Biochemist: The target is a DUF1802 family protein from Halobacteria: MSDAATAESEPTPALKERAGVVSALLEGAQTVLVRHPTLDPGTIDERFVLYPAYSHQNPDRYQDRYEGYYHRASTKPDAGIPIRGVADVRAEYTVSSDEVEALATQYVYTPDGLRDKYDPDDDLRVLLLRVRELESPRLIEERGSYRGCRAWIDLESDAGIDPEAATPVLDDATFAERRAAVRDALE

The starting design is a 66-residue minibinder: GLNTDELEEAGLTYDDFAYMLDYLQEDPEIEIQDFVEAGLITEEQARAVRRLLEAWLRRRERRARQ

Backbone model:
């Protein structure tokens, strides 16, 4: 059943997320993404590469104790974009804007920083992610097709990323605790 | 809340819209037409984005006054 040609024959879906948030996901400080409930590829059993976007980051969005993620990830490396991780969606929840605050232990932005781009009258979608780290980072060229204004992109097959080789950043027990904490906060 | 039907019908997600907001908020020289001219979105997609942006700005202005 293995499709070893995935990197060679099919595009690899990726989410462009702020580089500080990508780092927090890879370190296990954050386990969720909060999205609008419109249709997107981040559904249960969906997998995507974490593509760090260095531009347009705002340190004021971070909780004080996590501001270091902004500082350590504020400058794009000269050599290219370091792909370090893959996310598997393990659960999703529909939450109100007020309920987002109850999840603040699961993300590194402040509740206001996270909600700023959304209508407070809208429900939001919370994705619980199983984040996995590649054995070694893959430096890829920042191509024109990856640049621009779209959050969801497809990495070309020549990027050489093998999502199957990545290993979880949190052990099973810790991840289960994070999943339970999200569920319990939303009762 | 915001009506995202036209955006979705045009093949965009709210995530794409939110990503564009970062550009527009940080650089006043950037316009939605620049994304079209760069080939990143179509004219139809740009129309949907402009309508949603207008609605989003109106709601943001209401919140700022409260």
């Amino acid at each position: 059943m293995s499709d070893a040609a995935t990197a060679e024959s099919e595009p690899t879906p990726a989410l462009k997320e702020r580089a500080g948030v990508v780092s927090a996901l890879l370190e296990g400080a954050q386990t969720v993404l909060v999205r609008h409930p419109t249709l997107d590829p981040g559904t249960i059993d969906e997998r995507f590469v974490l593509y760090p976007a260095y531009s347009h980051q705002n340190p004021d969005r971070y909780q004080d104790r996590y501001e270091g993620y902004y500082h350590r990830a504020s400058t794009k490396p000269d050599a290219g974009i370091p792909i370090r991780g893959v996310a598997d969606v393990r659960a999703e929840y529909t939450v109100s804007s007020d309920e987002v605050e109850a999840l603040a232990t699961q993300y590194v932005y402040t509740p206001d920083g996270l909600r700023d781009k959304y209508d407070p009258d809208d429900d939001l979608r919370v994705l619980l992610l199983r984040v996995r780290e590649l054995e070694s980072p893959r430096l890829i060229e920042e191509r024109g097709s990856y640049r621009g204004c779209r959050a969801w992109i497809d990495l070309e097959s020549d990027a050489g990323i093998d999502p199957e080789a990545a290993t979880p950043v949190l052990d099973d027990a810790t991840f289960a605790e994070r999943r339970a904490a999200v569920r319990d906060a939303l009762e | 809340g915001l009506n995202t039907d036209e955006l979705e019908e045009a093949g965009l997600t709210y995530d794409d819209f939110a990503y564009m907001l970062d550009y527009l908020q940080e650089d006043p020289e950037i316009e939605i037409q620049d994304f079209v001219e760069a080939g990143l979105i179509t004219e139809e997609q740009a129309r949907a984005v402009r309508r949603l942006l207008e609605a989003w700005l109106r709601r943001r202005e209401r919140r700022a006054r409260q």

How does it sit?

Structural biologist: All structures and binding outcomes here are computed, not measured. The binder's second helix lies along the site, with Y19 against target K16, R18 and A53. Its D15, D16 and D22 form salt bridges with target R35, R150 and the R18/R61/K117 cluster, respectively. Its fourth helix meets target residues 116 to 121.

Biochemist: What's the binding outcome of E8->N with D15->W?

Structural biologist: A large predicted reduction, with no reliable pose. Binder E8 only grazes target L39, but D15 pairs with target R35 and hydrogen-bonds to W152. A bulky, neutral tryptophan plausibly disrupts that arrangement.

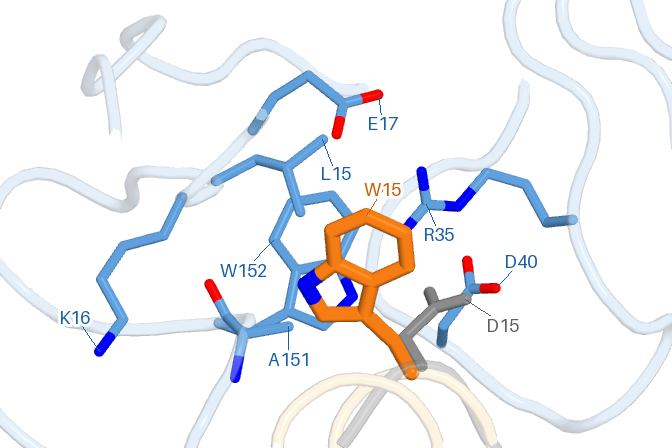
D15->W overlaid on the starting pose near target R35, D40 and W152, with the old side chain gray, the new orange and target residues blue. These views use one predicted model apiece and draw its polar contacts as dashes; the description keeps to bonds found in a majority of the models.

Biochemist: Can I order E8->S with D15->L without worrying about losing binding?

Structural biologist: No, predicted binding drops sharply, and the placement is again uncertain. Leucine is nearer aspartate's size but offers neither charge nor a hydrogen bond, suggesting that bulk isn't the only problem. Position 8 also changes, though.

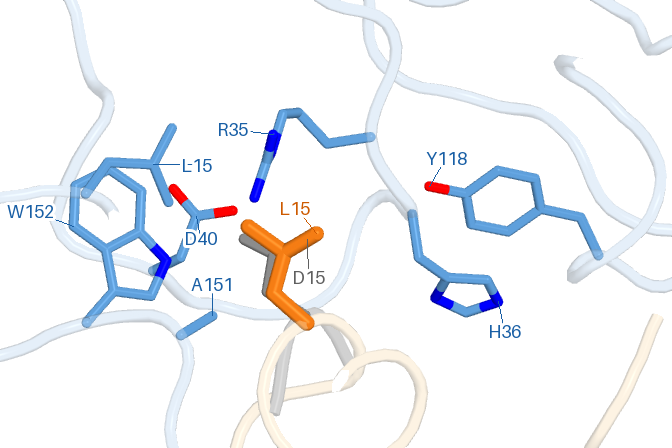
D15->L overlaid on the starting pose near target R35, H36 and W152.

Biochemist: What verdict would you give T4->R with D16->E?

Structural biologist: Strongly unfavourable in the model, which finds no convincing complex. Binder T4 just brushes target H36, while D16 engages target R150 and the A151 backbone. Glutamate keeps the charge but may be too long for that geometry; the new arginine could also contribute.

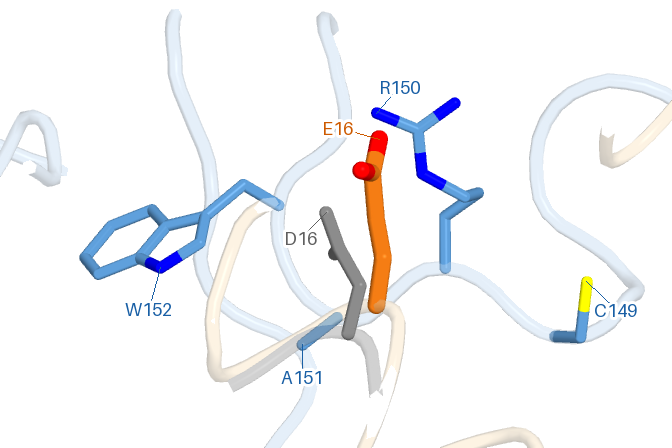
D16->E overlaid on the starting pose near target R150 and A151.

Biochemist: Is complex formation favoured or disfavoured by E8->Q with A18->G?

Structural biologist: Heavily disfavoured, by prediction, with no dependable pose. Binder A18 rests against target K117 and hydrogen-bonds to it through the backbone. Glycine removes the methyl group and may loosen the helix, although losing E8 remains another explanation.

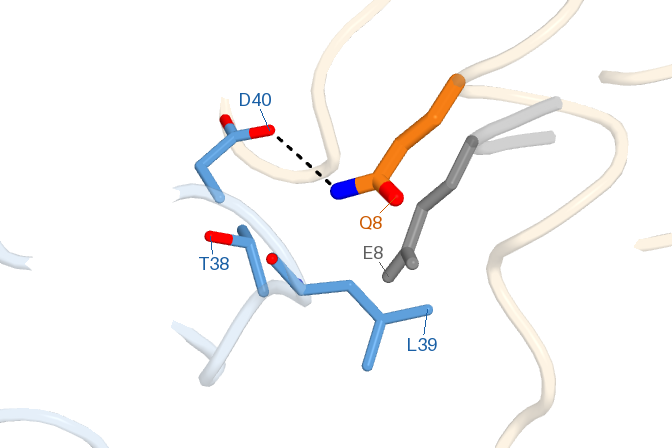
E8->Q beside target T38, L39 and D40.

Biochemist: What happens to binding with A18->L, D22->V, R60->K and R63->S?

Structural biologist: A large computed reduction, leaving the pose unresolved. Valine cannot make D22's salt bridges, and leucine may crowd target K117. The binder's arginine contacts with target D116 and P120 are also at stake, so I can't single out a cause.

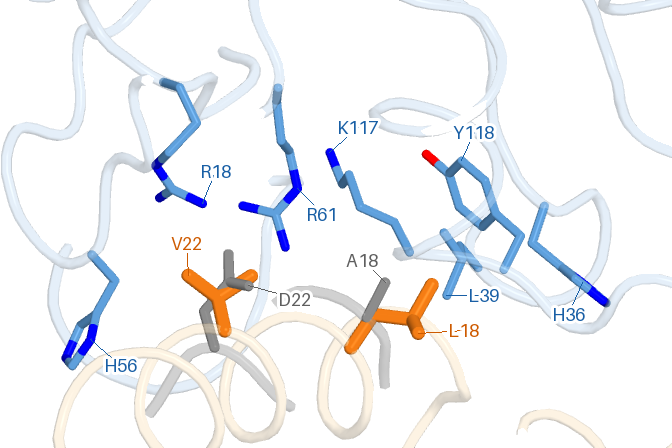
D22->V and A18->L near target R18, R61 and K117.

Biochemist: Can I safely order L2->F, D22->L, L40->Q and R63->F?

Structural biologist: No, predicted binding drops. Binder L22 still touches target H56 but loses the salt bridges to the basic cluster, a likely cost. F2 loses a backbone hydrogen bond to target D122, Q40 gains one to the target's C149 backbone, and F63 stays against target P120.

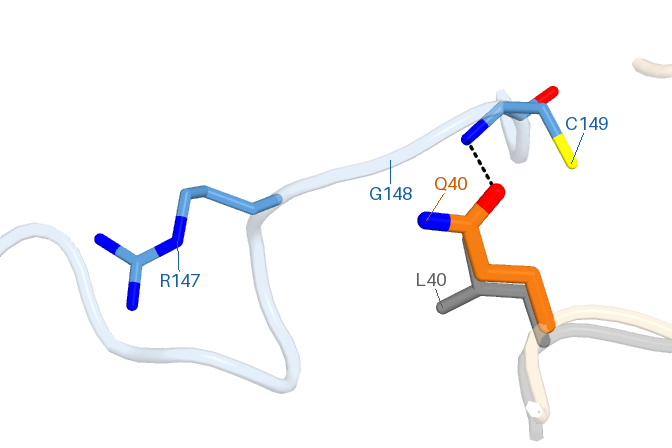
L40->Q beside target R147, G148 and C149.

Biochemist: Your verdict on Y19->F with Q45->E?

Structural biologist: Favourable; predicted binding goes up, making this the current lead. Binder F19 keeps most of tyrosine's contacts, though not target R150, so the hydroxyl seems dispensable. Position 45, previously unengaged, now forms a salt bridge with that arginine. Either substitution could be responsible.

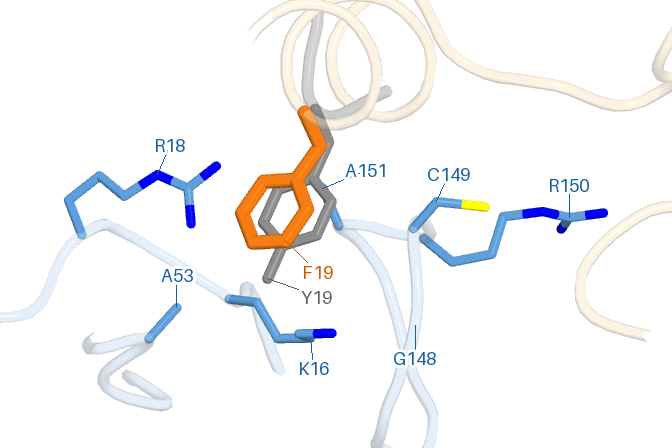
Y19->F among target K16, R18, A53, C149 and A151.

Biochemist: Do Q25->E and L40->R favour the complex, relative to this lead?

Structural biologist: They disfavour it in the prediction. Binder L40 lies against target G148 and C149. Arginine hydrogen-bonds to the target's R147 backbone but brings like charges together, which may cost more. Binder position 25 goes from fleeting contacts to nothing steady.

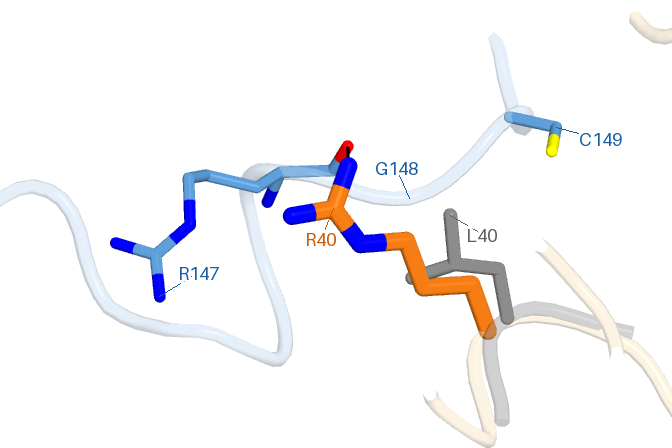
L40->R beside target R147, G148 and C149.

Biochemist: What's the outcome of D15->N, A18->E, D22->E and R63->K?

Structural biologist: A large predicted reduction, without a trustworthy pose. Asparagine removes the charge facing target R35, and glutamate adds bulk where A18 meets target K117. The other substitutions keep their charges but alter salt-bridging side chains. Their effects can't be separated.

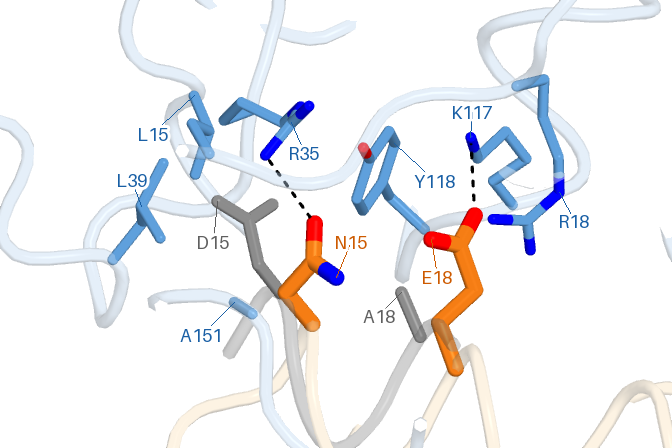
D15->N and A18->E near target R35, K117 and Y118.

Biochemist: Can I order M20->E with Y23->F and keep binding?

Structural biologist: No, binding is expected to drop. Binder position 20 trades contact with target C149 for salt bridges to K16 and R18, and the pose shifts. F23 still meets target H56 but lacks the hydroxyl that bonds to the G148 backbone. The new charge pairs apparently don't compensate.

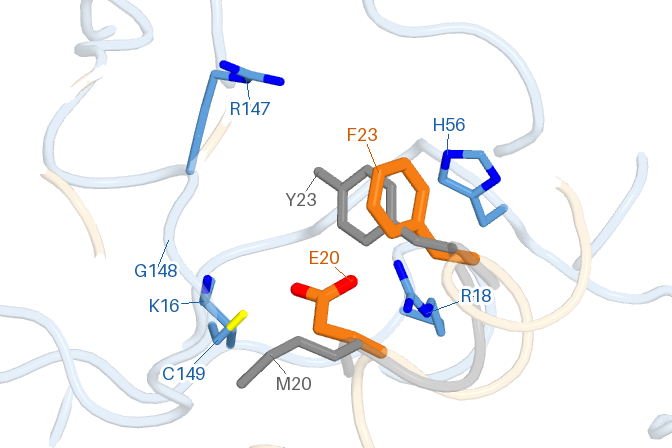
M20->E and Y23->F near target K16, R18, H56, G148 and C149.

Biochemist: How would you judge Q25->L, E26->Q, R60->Y and R63->Y?

Structural biologist: Unfavourable; computed binding goes down. Binder L25 finds no steady partner, and Q26 still hydrogen-bonds to target H56, now through that residue's backbone. Y60 loses target D116, while Y63 keeps target P120 but loses the salt bridges to D119 and D121. Removing both arginines from this acidic stretch may be the cost.

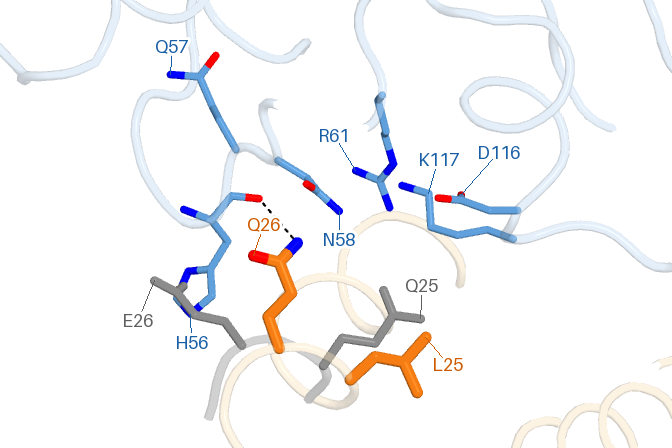
E26->Q and Q25->L near target H56, R61 and K117.

Biochemist: Is the complex favoured or disfavoured by M20->F with W56->F?

Structural biologist: Favoured, by prediction, so this becomes the current lead. Binder F20 keeps methionine's contact with target C149, which binder L12 now joins. F56 gives up tryptophan's hydrogen bond to the target's K117 backbone but touches both K117 and Y118. Better nonpolar fit is a plausible reason.

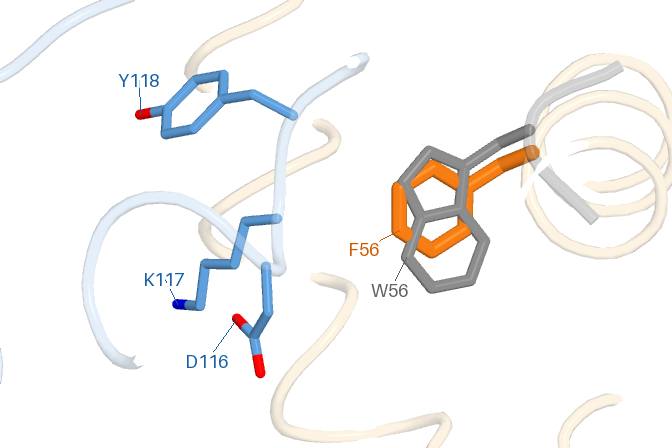
W56->F beside target D116, K117 and Y118.

Biochemist: What do E9->A, Q25->E, I30->A and R63->I do to binding?

Structural biologist: A predicted improvement, and all are carried into the current lead. Binder E25 now forms a salt bridge with target R61, which it doesn't alongside L40->R, so context seems to matter. I63 loses the salt bridge to target D121 but stays against P120, whose ring suits a nonpolar neighbour. Positions 9 and 30 have no steady target contact before or after, so contacts don't explain any part they play.

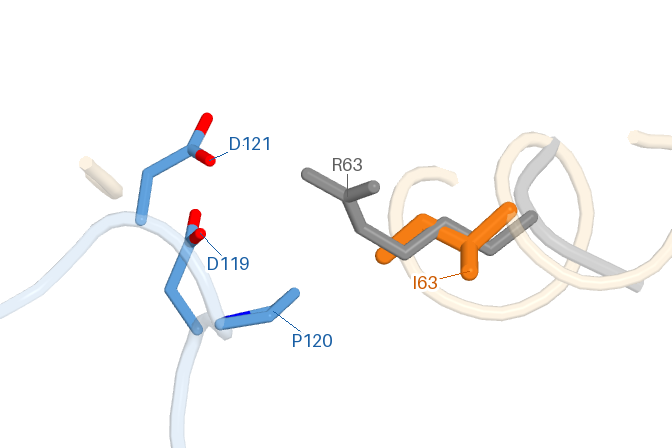
R63->I beside target D119, P120 and D121.

Biochemist: Can I order D16->W with R60->Y without losing binding?

Structural biologist: No, modelled binding drops. Binder W16 lies against target C149 and R150 but loses the hydrogen bond to the A151 backbone, and binder G11 and L12 lose their hold there. Y60 again fails to replace arginine's contact with target D116. Both changes could hurt.

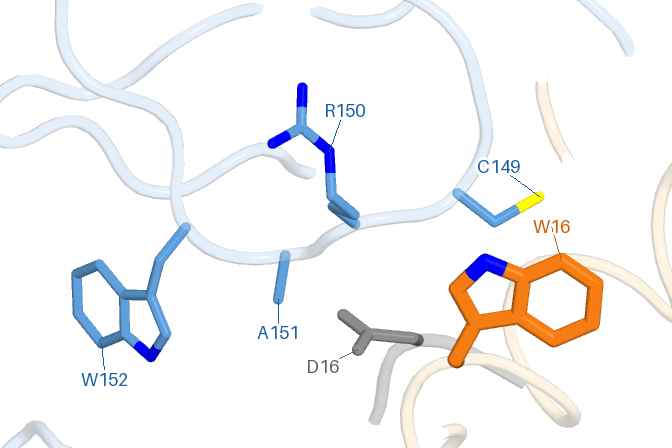
D16->W beside target C149, R150, A151 and W152.

Biochemist: And your verdict on D22->E with L40->A?

Structural biologist: Unfavourable; predicted binding goes down. Binder E22 keeps the salt bridges and adds a hydrogen bond to target Y109. However, binder A18 loses target K117, and D15 loses its bond to target W152, perhaps because the longer side chain nudges the helix. A40 also scarcely reaches target R147, which leucine contacts.

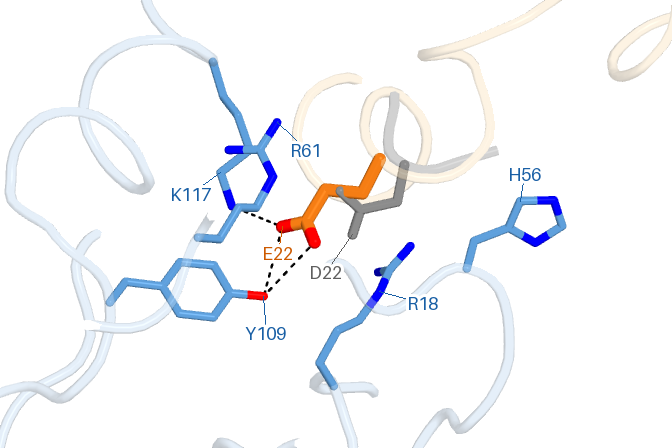
D22->E among target R18, R61, Y109 and K117.

Biochemist: Which design is best overall?

Structural biologist: The one carrying E9->A, Y19->F, M20->F, Q25->E, I30->A, Q45->E, W56->F and R63->I. It is predicted to bind far better than the start, with a confidently modelled interface.

Its sequence is: GLNTDELEAAGLTYDDFAFFLDYLEEDPEAEIQDFVEAGLITEEEARAVRRLLEAFLRRRERIARQ

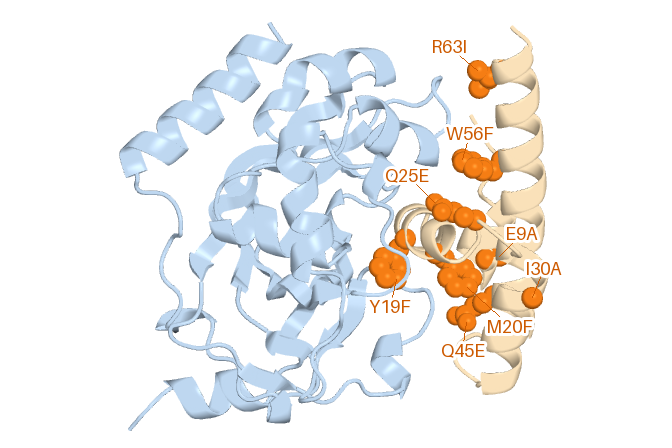
The final complex, with the target pale blue, the binder pale orange and side chains that differ from the start as orange spheres.

Biochemist: So what does this target want from a binder?

Structural biologist: The predictions favour a helix presenting short acids and nonpolar rings, though substitutions always come in groups, so individual preferences are inferred. Keep binder D15 by target R35 and W152, D16 by R150 and A151, and D22 in the R18/R61/K117 cluster. Keep the small A18 against target K117, with binder Y14 and Y23 near target H36 and H56, respectively.

Phenylalanine suits binder positions 19, 20 and 56, facing target A53, C149 and K117. Glutamates at 25 and 45 can reach target R61 and R150. Binder R59 and R60 complement the target's acidic 116 to 121 stretch, while isoleucine serves at 63, against P120.

Avoid replacing those aspartates, even with glutamate at 16 or 22, resizing A18, or putting an acid at 20 or tyrosine at 60. Keep leucine at binder position 40, and avoid a positive charge there beside target R147.